Q: Which surface of the target, bacterial thioredoxin, does this 83-residue minibinder cover?

The target sequence is MSLIQQLKDQDFNDTISNAKGPVLVDFWAEWCGPCKMMNPVLESLAGELDGSVAIAKLNVDESPDIAQRYSVRGIPTLMLFNNGELVAQRTGAGSQQQVKAFIEQSL

The starting binder is SVEEIERALRELKEAEKALRRPIMKYLTGVQWIMQQLEARGELTGEIRRRLEALFRAGLAVLDRLERIYNRKRRRLERALRAQ

The two are predicted to dock like this:
């Protein structure tokens, strides 16, 4: 029932290029405790922003090529894509308010 | 042969992944420690400088790993196209 799409190396570029609006991508890994704290934040925002901003995730262990391409060095990292281009990023766990503000300030 | 080069590319990717994981865990751990100390008002100038230095050291290791991986990958990809 999650609105959050799981992206991998092979479908990332097409998903970002074909998106009809902004896409927020969460870069994470199973071993990352702070990444798990983001899960309820992102689920809540996915529902709130449905139809406006899409939310997706990419596991850096399963999809290292995209993580390397975008120089993901610490996780969690949120990257906001708009019109196929990276427009902003932030690293570290955040509250729902902080993530929402990040999205709004970057569009 | 094409099959041998393709196997080498897969093995290179798995090796990079295995080496990247502990470096990423280190970087994430240092960031987490700094965040916890900051929240407690305990991230002093000396402690901050030391933790930032540790973070930069991990970044340097990761950057080197990525450069080595990319160089080896590109060499194999060129060899594959020459087949």

A: Two binder helices lie across a patch of loops and helix that includes the target's Trp31, Asp61, Asp65, Gln68 and Arg73. All structures and outcomes here are computed predictions, not measurements. Each step makes one swap in the parent sequence, meaning the best design so far.

Q: What does R21E do in the binder's first helix?

A: Predicted binding is weaker. Arg21 rests against the target's Trp31 and forms a salt bridge with Asp61, whereas the variant has no reliable placement. Glutamate may be repelled by that aspartate.

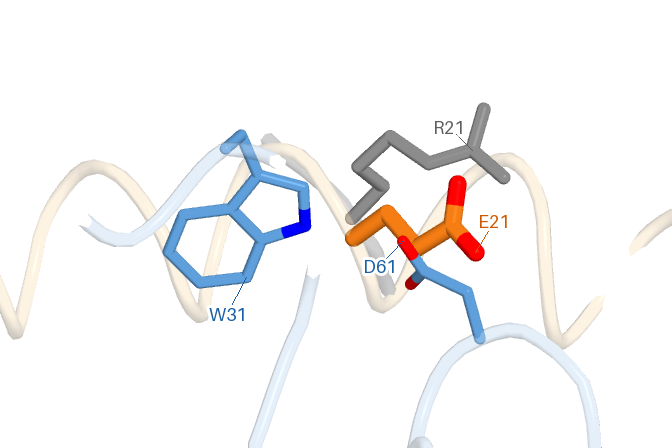
R21E is overlaid on the earlier design's pose, with the old side chain gray, the new one orange, and target Trp31 and Asp61 blue. The close-ups each come from a single predicted structure, whose polar contacts are dashed; the text follows the consensus of the predictions, so the two can differ.

Q: And K25L, a turn further along?

A: It is predicted to impair binding. Lys25 lies against the target's Trp31, and with leucine the complex is uncertain. A branched side chain may fit that ring less well than flexible lysine.

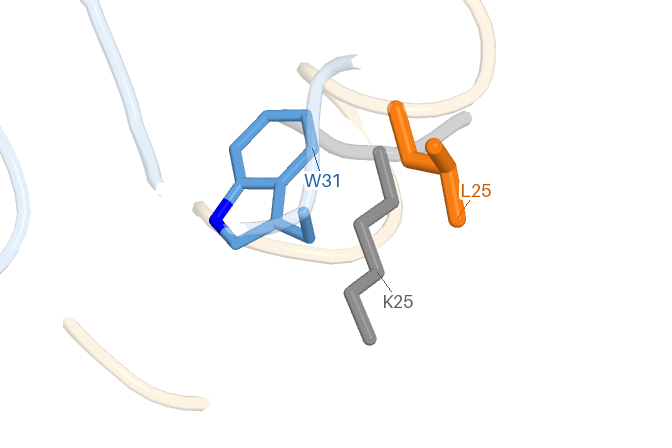
K25L is shown beside target Trp31.

Q: What about K13I, earlier in that helix?

A: Predicted binding is about the same, so the parent sequence stays. Lysine's salt bridge to the target's Asp65 disappears and isoleucine finds no lasting partner, suggesting the bridge is dispensable here.

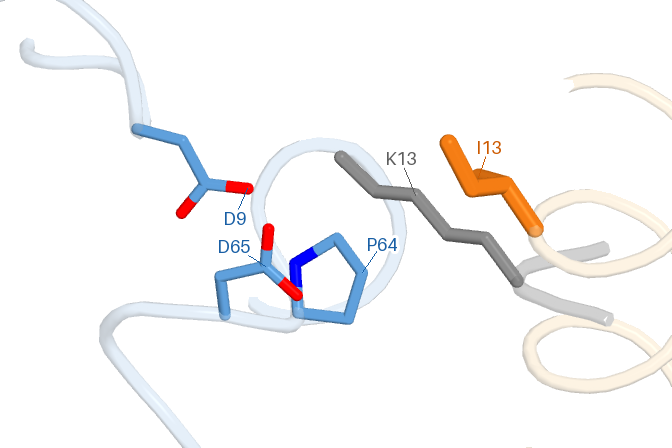
K13I appears with target Asp9, Pro64 and Asp65.

Q: How does N70H fare in the second helix?

A: It makes little predicted difference and is not kept. Both side chains only graze the target's Gln68, and binder Glu66 loses its contact with that residue at no evident cost.

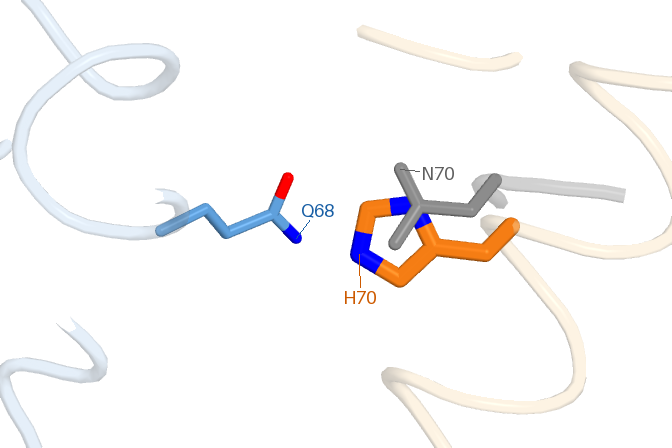
N70H is drawn next to target Gln68.

Q: Back in the first helix, what about Q31R?

A: The prediction is essentially unchanged, and glutamine stays. Either residue leans on the target's Thr91, although with arginine, binder Leu27 no longer meets target Arg73.

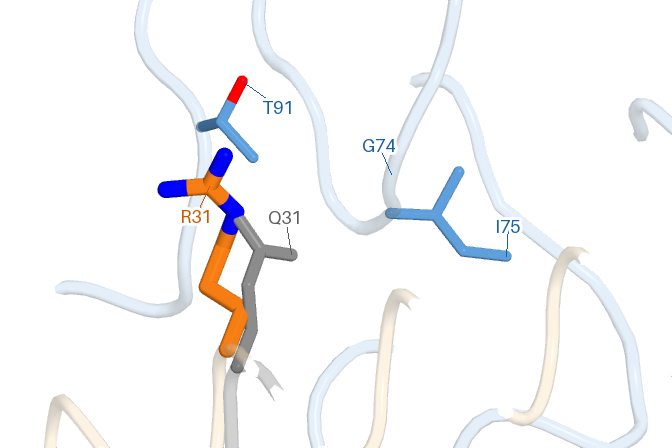
Q31R is shown with target Gly74, Ile75 and Thr91.

Q: What happens with R20Q in the same helix?

A: This swap weakens predicted binding. Arg20 only brushes the target's Gln68 and Val72, yet the variant cannot be placed with confidence. Such light contacts do not explain the loss.

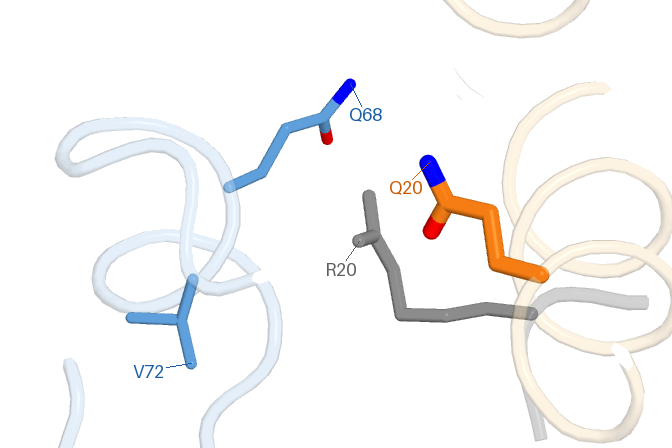
R20Q appears beside target Gln68 and Val72.

Q: And M24K, one turn on?

A: Predicted binding is far weaker. Met24 nestles among the target's Trp31, Val72 and Arg73, and lysine leaves no dependable binding arrangement. It probably brings a charge into a largely nonpolar site, close to an already positive arginine.

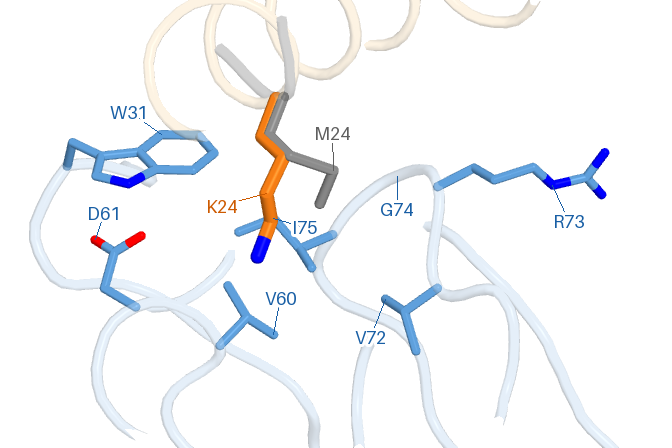
M24K is laid onto the earlier design's pose among target residues including Trp31, Val72 and Arg73.

Q: What does M24T do there?

A: It too is predicted to impair binding, though less severely, and the complex is again uncertain. Threonine is uncharged but short, polar and branched, so it likely cannot fill methionine's space.

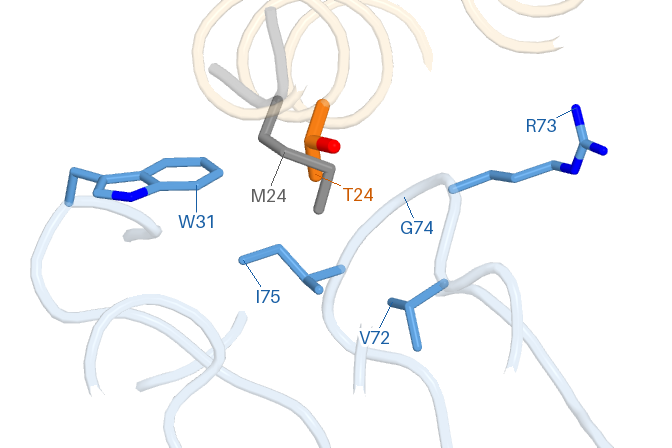
M24T is shown with target Trp31 and the stretch from Val72 to Ile75.

Q: Further along the first helix, what about W32E?

A: Predicted binding is weaker. The binder's Trp32 sits against the target's Pro34, while the variant has no trustworthy pose. A carboxylate is plausibly a poor substitute for an aromatic face against proline's nonpolar ring.

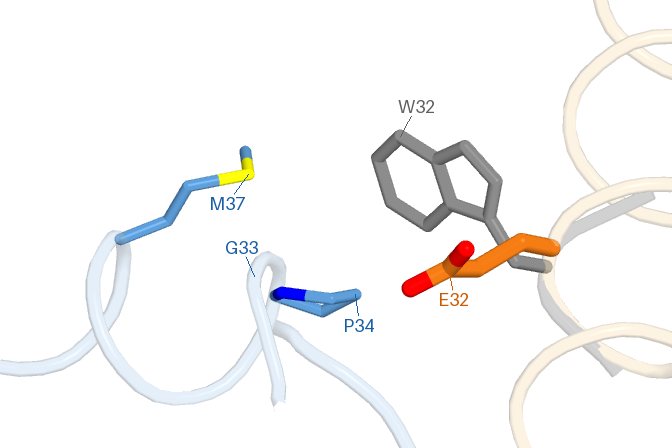
W32E is overlaid on the earlier design's pose near target Gly33, Pro34 and Met37.

Q: What does L59D do in the second helix?

A: Predicted binding is far stronger, and this variant becomes the parent sequence. Leucine merely rests against the target's Arg73, whereas aspartate forms a salt bridge with it. Giving that positive charge a partner probably accounts for the gain.

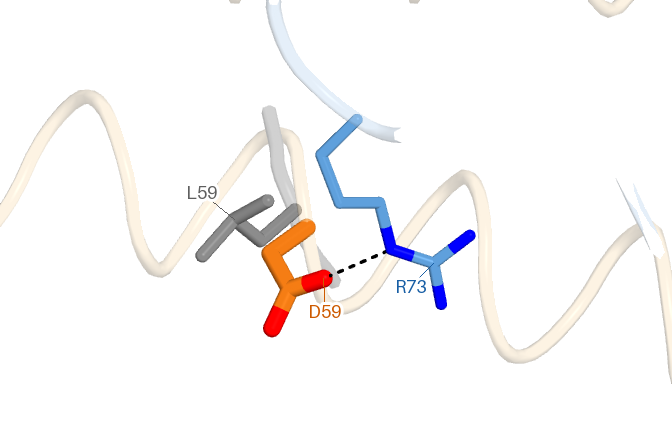
L59D is drawn beside target Arg73.

Q: On that background, how does W32L fare?

A: The swap is predicted to impair binding. Leucine still touches the target's Pro34, as tryptophan does, so contact alone seems insufficient. A broad, flat ring may cover proline better.

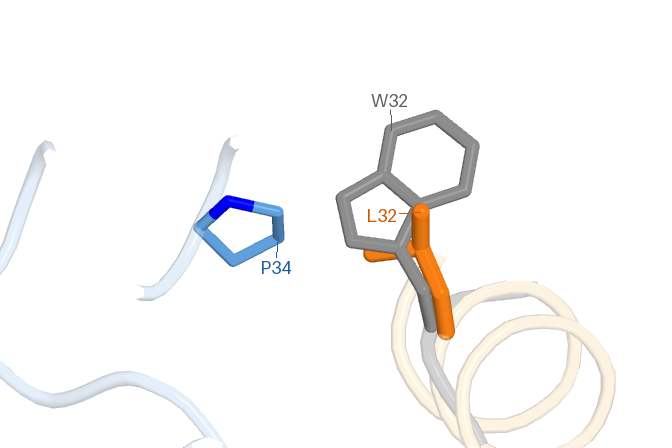
W32L appears with target Pro34.

Q: And R21V?

A: It is predicted to improve binding and joins L59D in the parent sequence. Valine keeps the contact with target Trp31 but gives up the Asp61 salt bridge. Binder Lys17 also loses its hydrogen bond to Asp61's backbone, and binder Arg20 its contact with target Pro64. These losses do not explain the gain, though a compact nonpolar group may suit Trp31. They do suggest that R21E suffers from its added negative charge more than from the missing bridge.

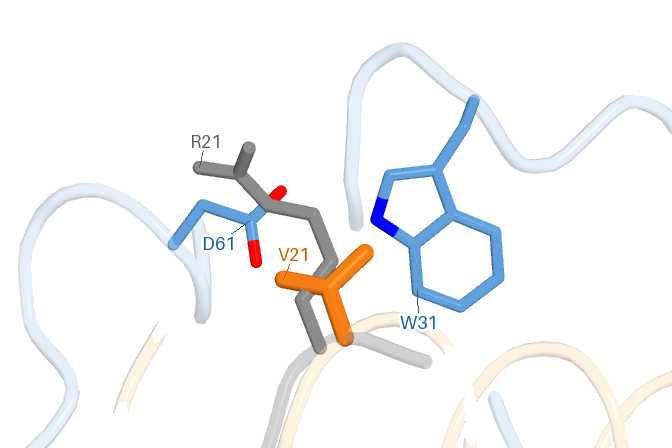
R21V is shown with target Trp31 and Asp61.

Q: What comes of W32M?

A: Binding is predicted to be weaker. Methionine maintains contact with the target's Pro34, while binder Gln35 shifts its hydrogen bond from the backbone of target Ala93 to that of Thr91. As with leucine, the missing ring may matter.

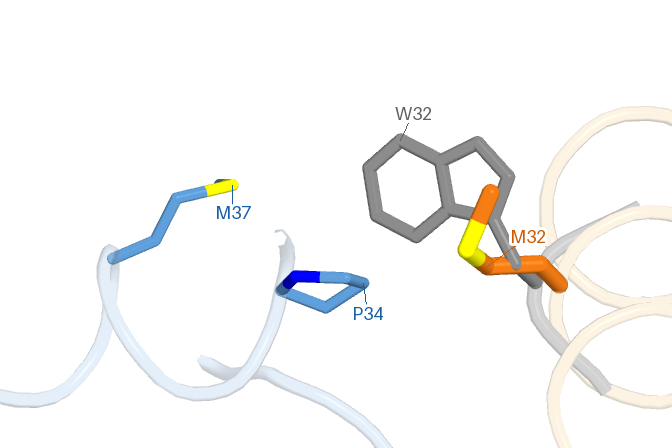
W32M appears beside target Pro34 and Met37.

Q: What about E16Y in the first helix?

A: This step strengthens predicted binding and is carried forward. Glutamate has no consistent partner, but tyrosine lies against the target's Pro64 and hydrogen bonds to Gln68. Binder Lys13 also gains contact with Pro64 and salt bridges to target Asp9 and Asp65. In exchange, binder Arg20 loses a bridge to Asp61, Val21 leaves target Trp31, and Met24 leaves target Val60. Tyrosine's ring and hydroxyl seem suited to this partly polar patch, though the wider rearrangement may contribute.

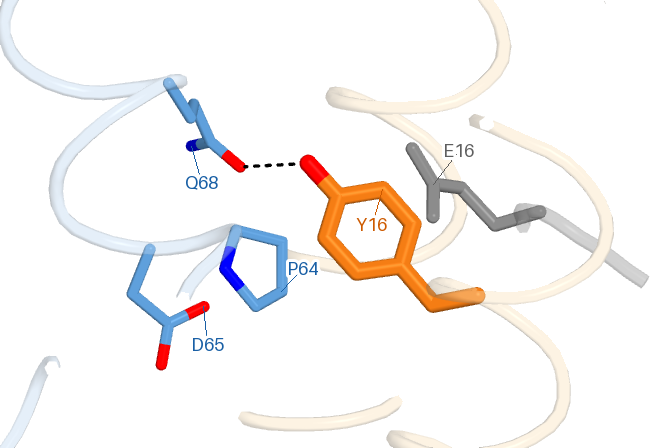
E16Y is drawn with target Pro64, Asp65 and Gln68.

Q: How does D59E compare?

A: Predicted binding holds level, so aspartate stays. Glutamate only skims the target's Arg73, and binder Met24 loses contact with it, but binder Asp63 takes over the salt bridge. Having an acid near Arg73 may matter more than which position supplies it.

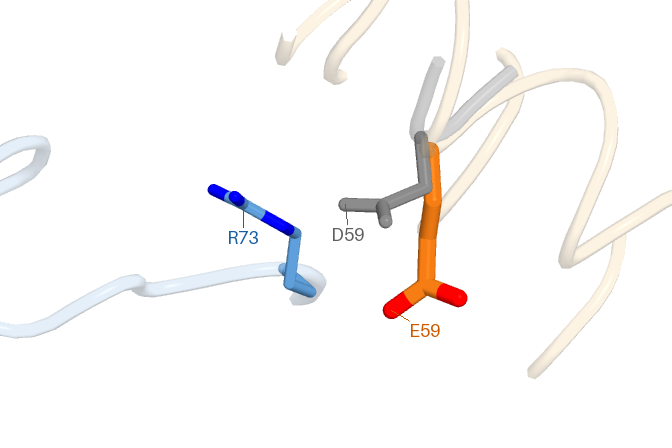
D59E is shown next to target Arg73.

Q: And W32Y?

A: There is no clear change in predicted binding, and tryptophan stays. In this parent sequence Trp32 has no persistent target contact, while tyrosine reaches Pro34. That fits a preference for aromatics, although the other swaps here come from different backgrounds.

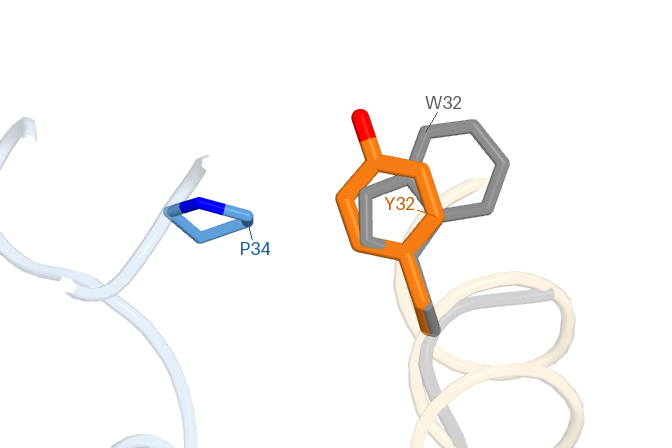
W32Y appears beside target Pro34.

Q: What does R20I do?

A: It is predicted to impair binding greatly. Arg20 lies against the target's Pro64, despite sitting near the like charge of Arg73. Isoleucine makes no stable contact, and binder Tyr16 loses its hydrogen bond to target Gln68, although Trp32 regains Pro34. Together with R20Q, this suggests that arginine's reach or charge helps seat the helix.

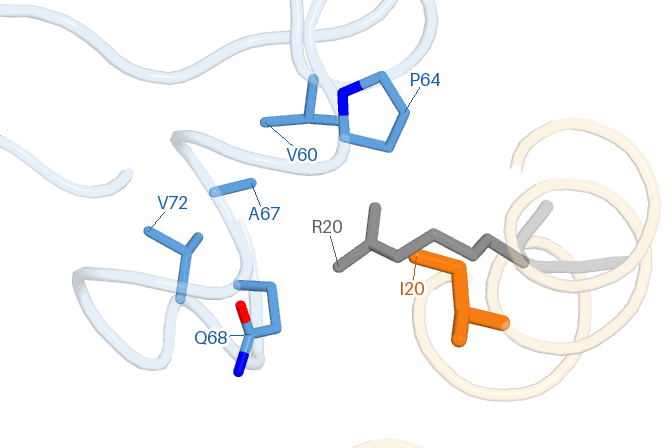
R20I is shown among target Val60, Pro64, Ala67, Gln68 and Val72.

Q: What about Q35E, also in the first helix?

A: Predicted binding hardly moves, and the swap is not kept. Both residues sit at the fringe, just brushing the target's Thr91 and Gly92, where the added charge apparently matters little.

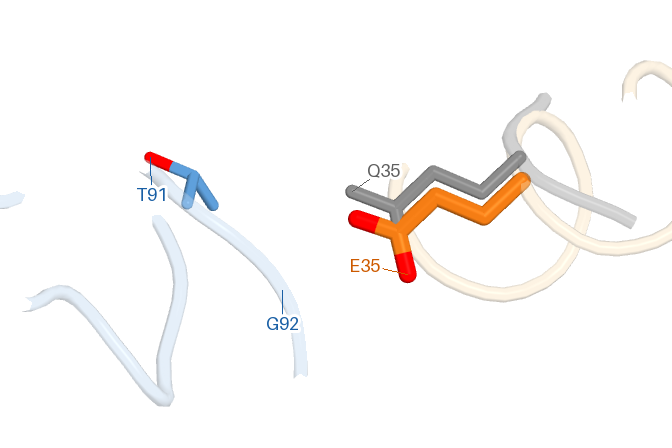
Q35E is drawn with target Thr91 and Gly92.

Q: And K17H in that helix?

A: Predicted binding is much weaker. Lys17 touches the target's Glu62 and Pro64 and forms a salt bridge with Glu62. Histidine keeps Pro64, but trades Glu62 for contact with Gln68 and a hydrogen bond to Asp65. Its binder neighbors shift too: Lys13 and Tyr16 leave Pro64, Lys13 loses its Asp9 bridge, Tyr16 and Arg20 settle against Gln68, and Arg20 hydrogen bonds to the backbone of target Val72. The new contacts apparently cannot replace those lost with the long, charged lysine.

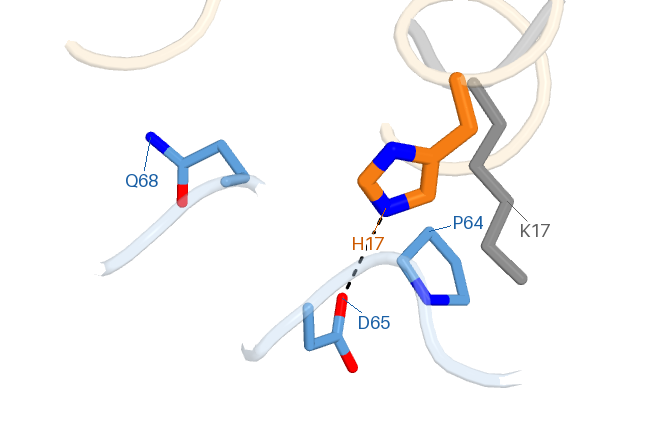
K17H is shown with the old binder laid onto the new pose, near target Pro64, Asp65 and Gln68.

Q: Which design ranks highest overall?

A: The one carrying E16Y/R21V/L59D, whose predicted binding is far stronger than the start's and whose interface is modelled with confidence.

Its sequence is SVEEIERALRELKEAYKALRVPIMKYLTGVQWIMQQLEARGELTGEIRRRLEALFRAGDAVLDRLERIYNRKRRRLERALRAQ

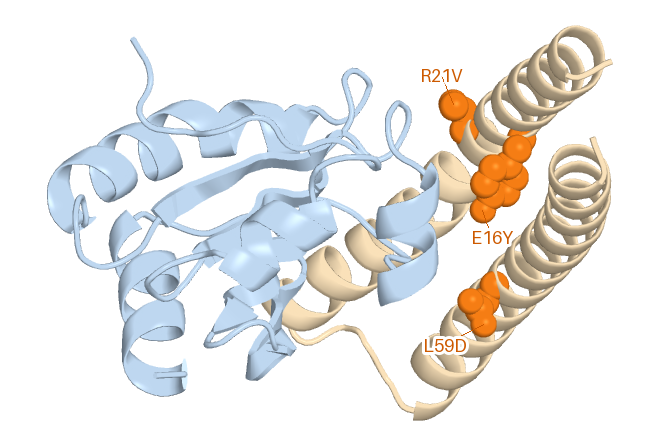
The whole final complex has the target in pale blue, the binder in pale orange, and side chains that differ from the start as orange spheres.

Q: So what does this target want from a binder?

A: The predictions favor an acid facing the target's Arg73, supplied by binder Asp59 with Glu66 alongside, while Leu27, Phe55 and Leu62 surround that arginine. On the first helix they favor a long nonpolar Met24 and a compact Val21, with Met24, Lys25 and Thr28 covering target Trp31. Around target Pro64 they favor an aromatic, hydrogen-bonding Tyr16 and the long, positive Lys17 and Arg20. Binder position 32 does best with an aromatic ring, while positions 13, 31, 35 and 70 tolerate the swaps tried.

The predictions disfavor glutamate at binder position 21 or 32, a charged or short residue at 24, leucine at 25, aliphatic replacements at 32, and shorter, largely neutral side chains at 17 or 20.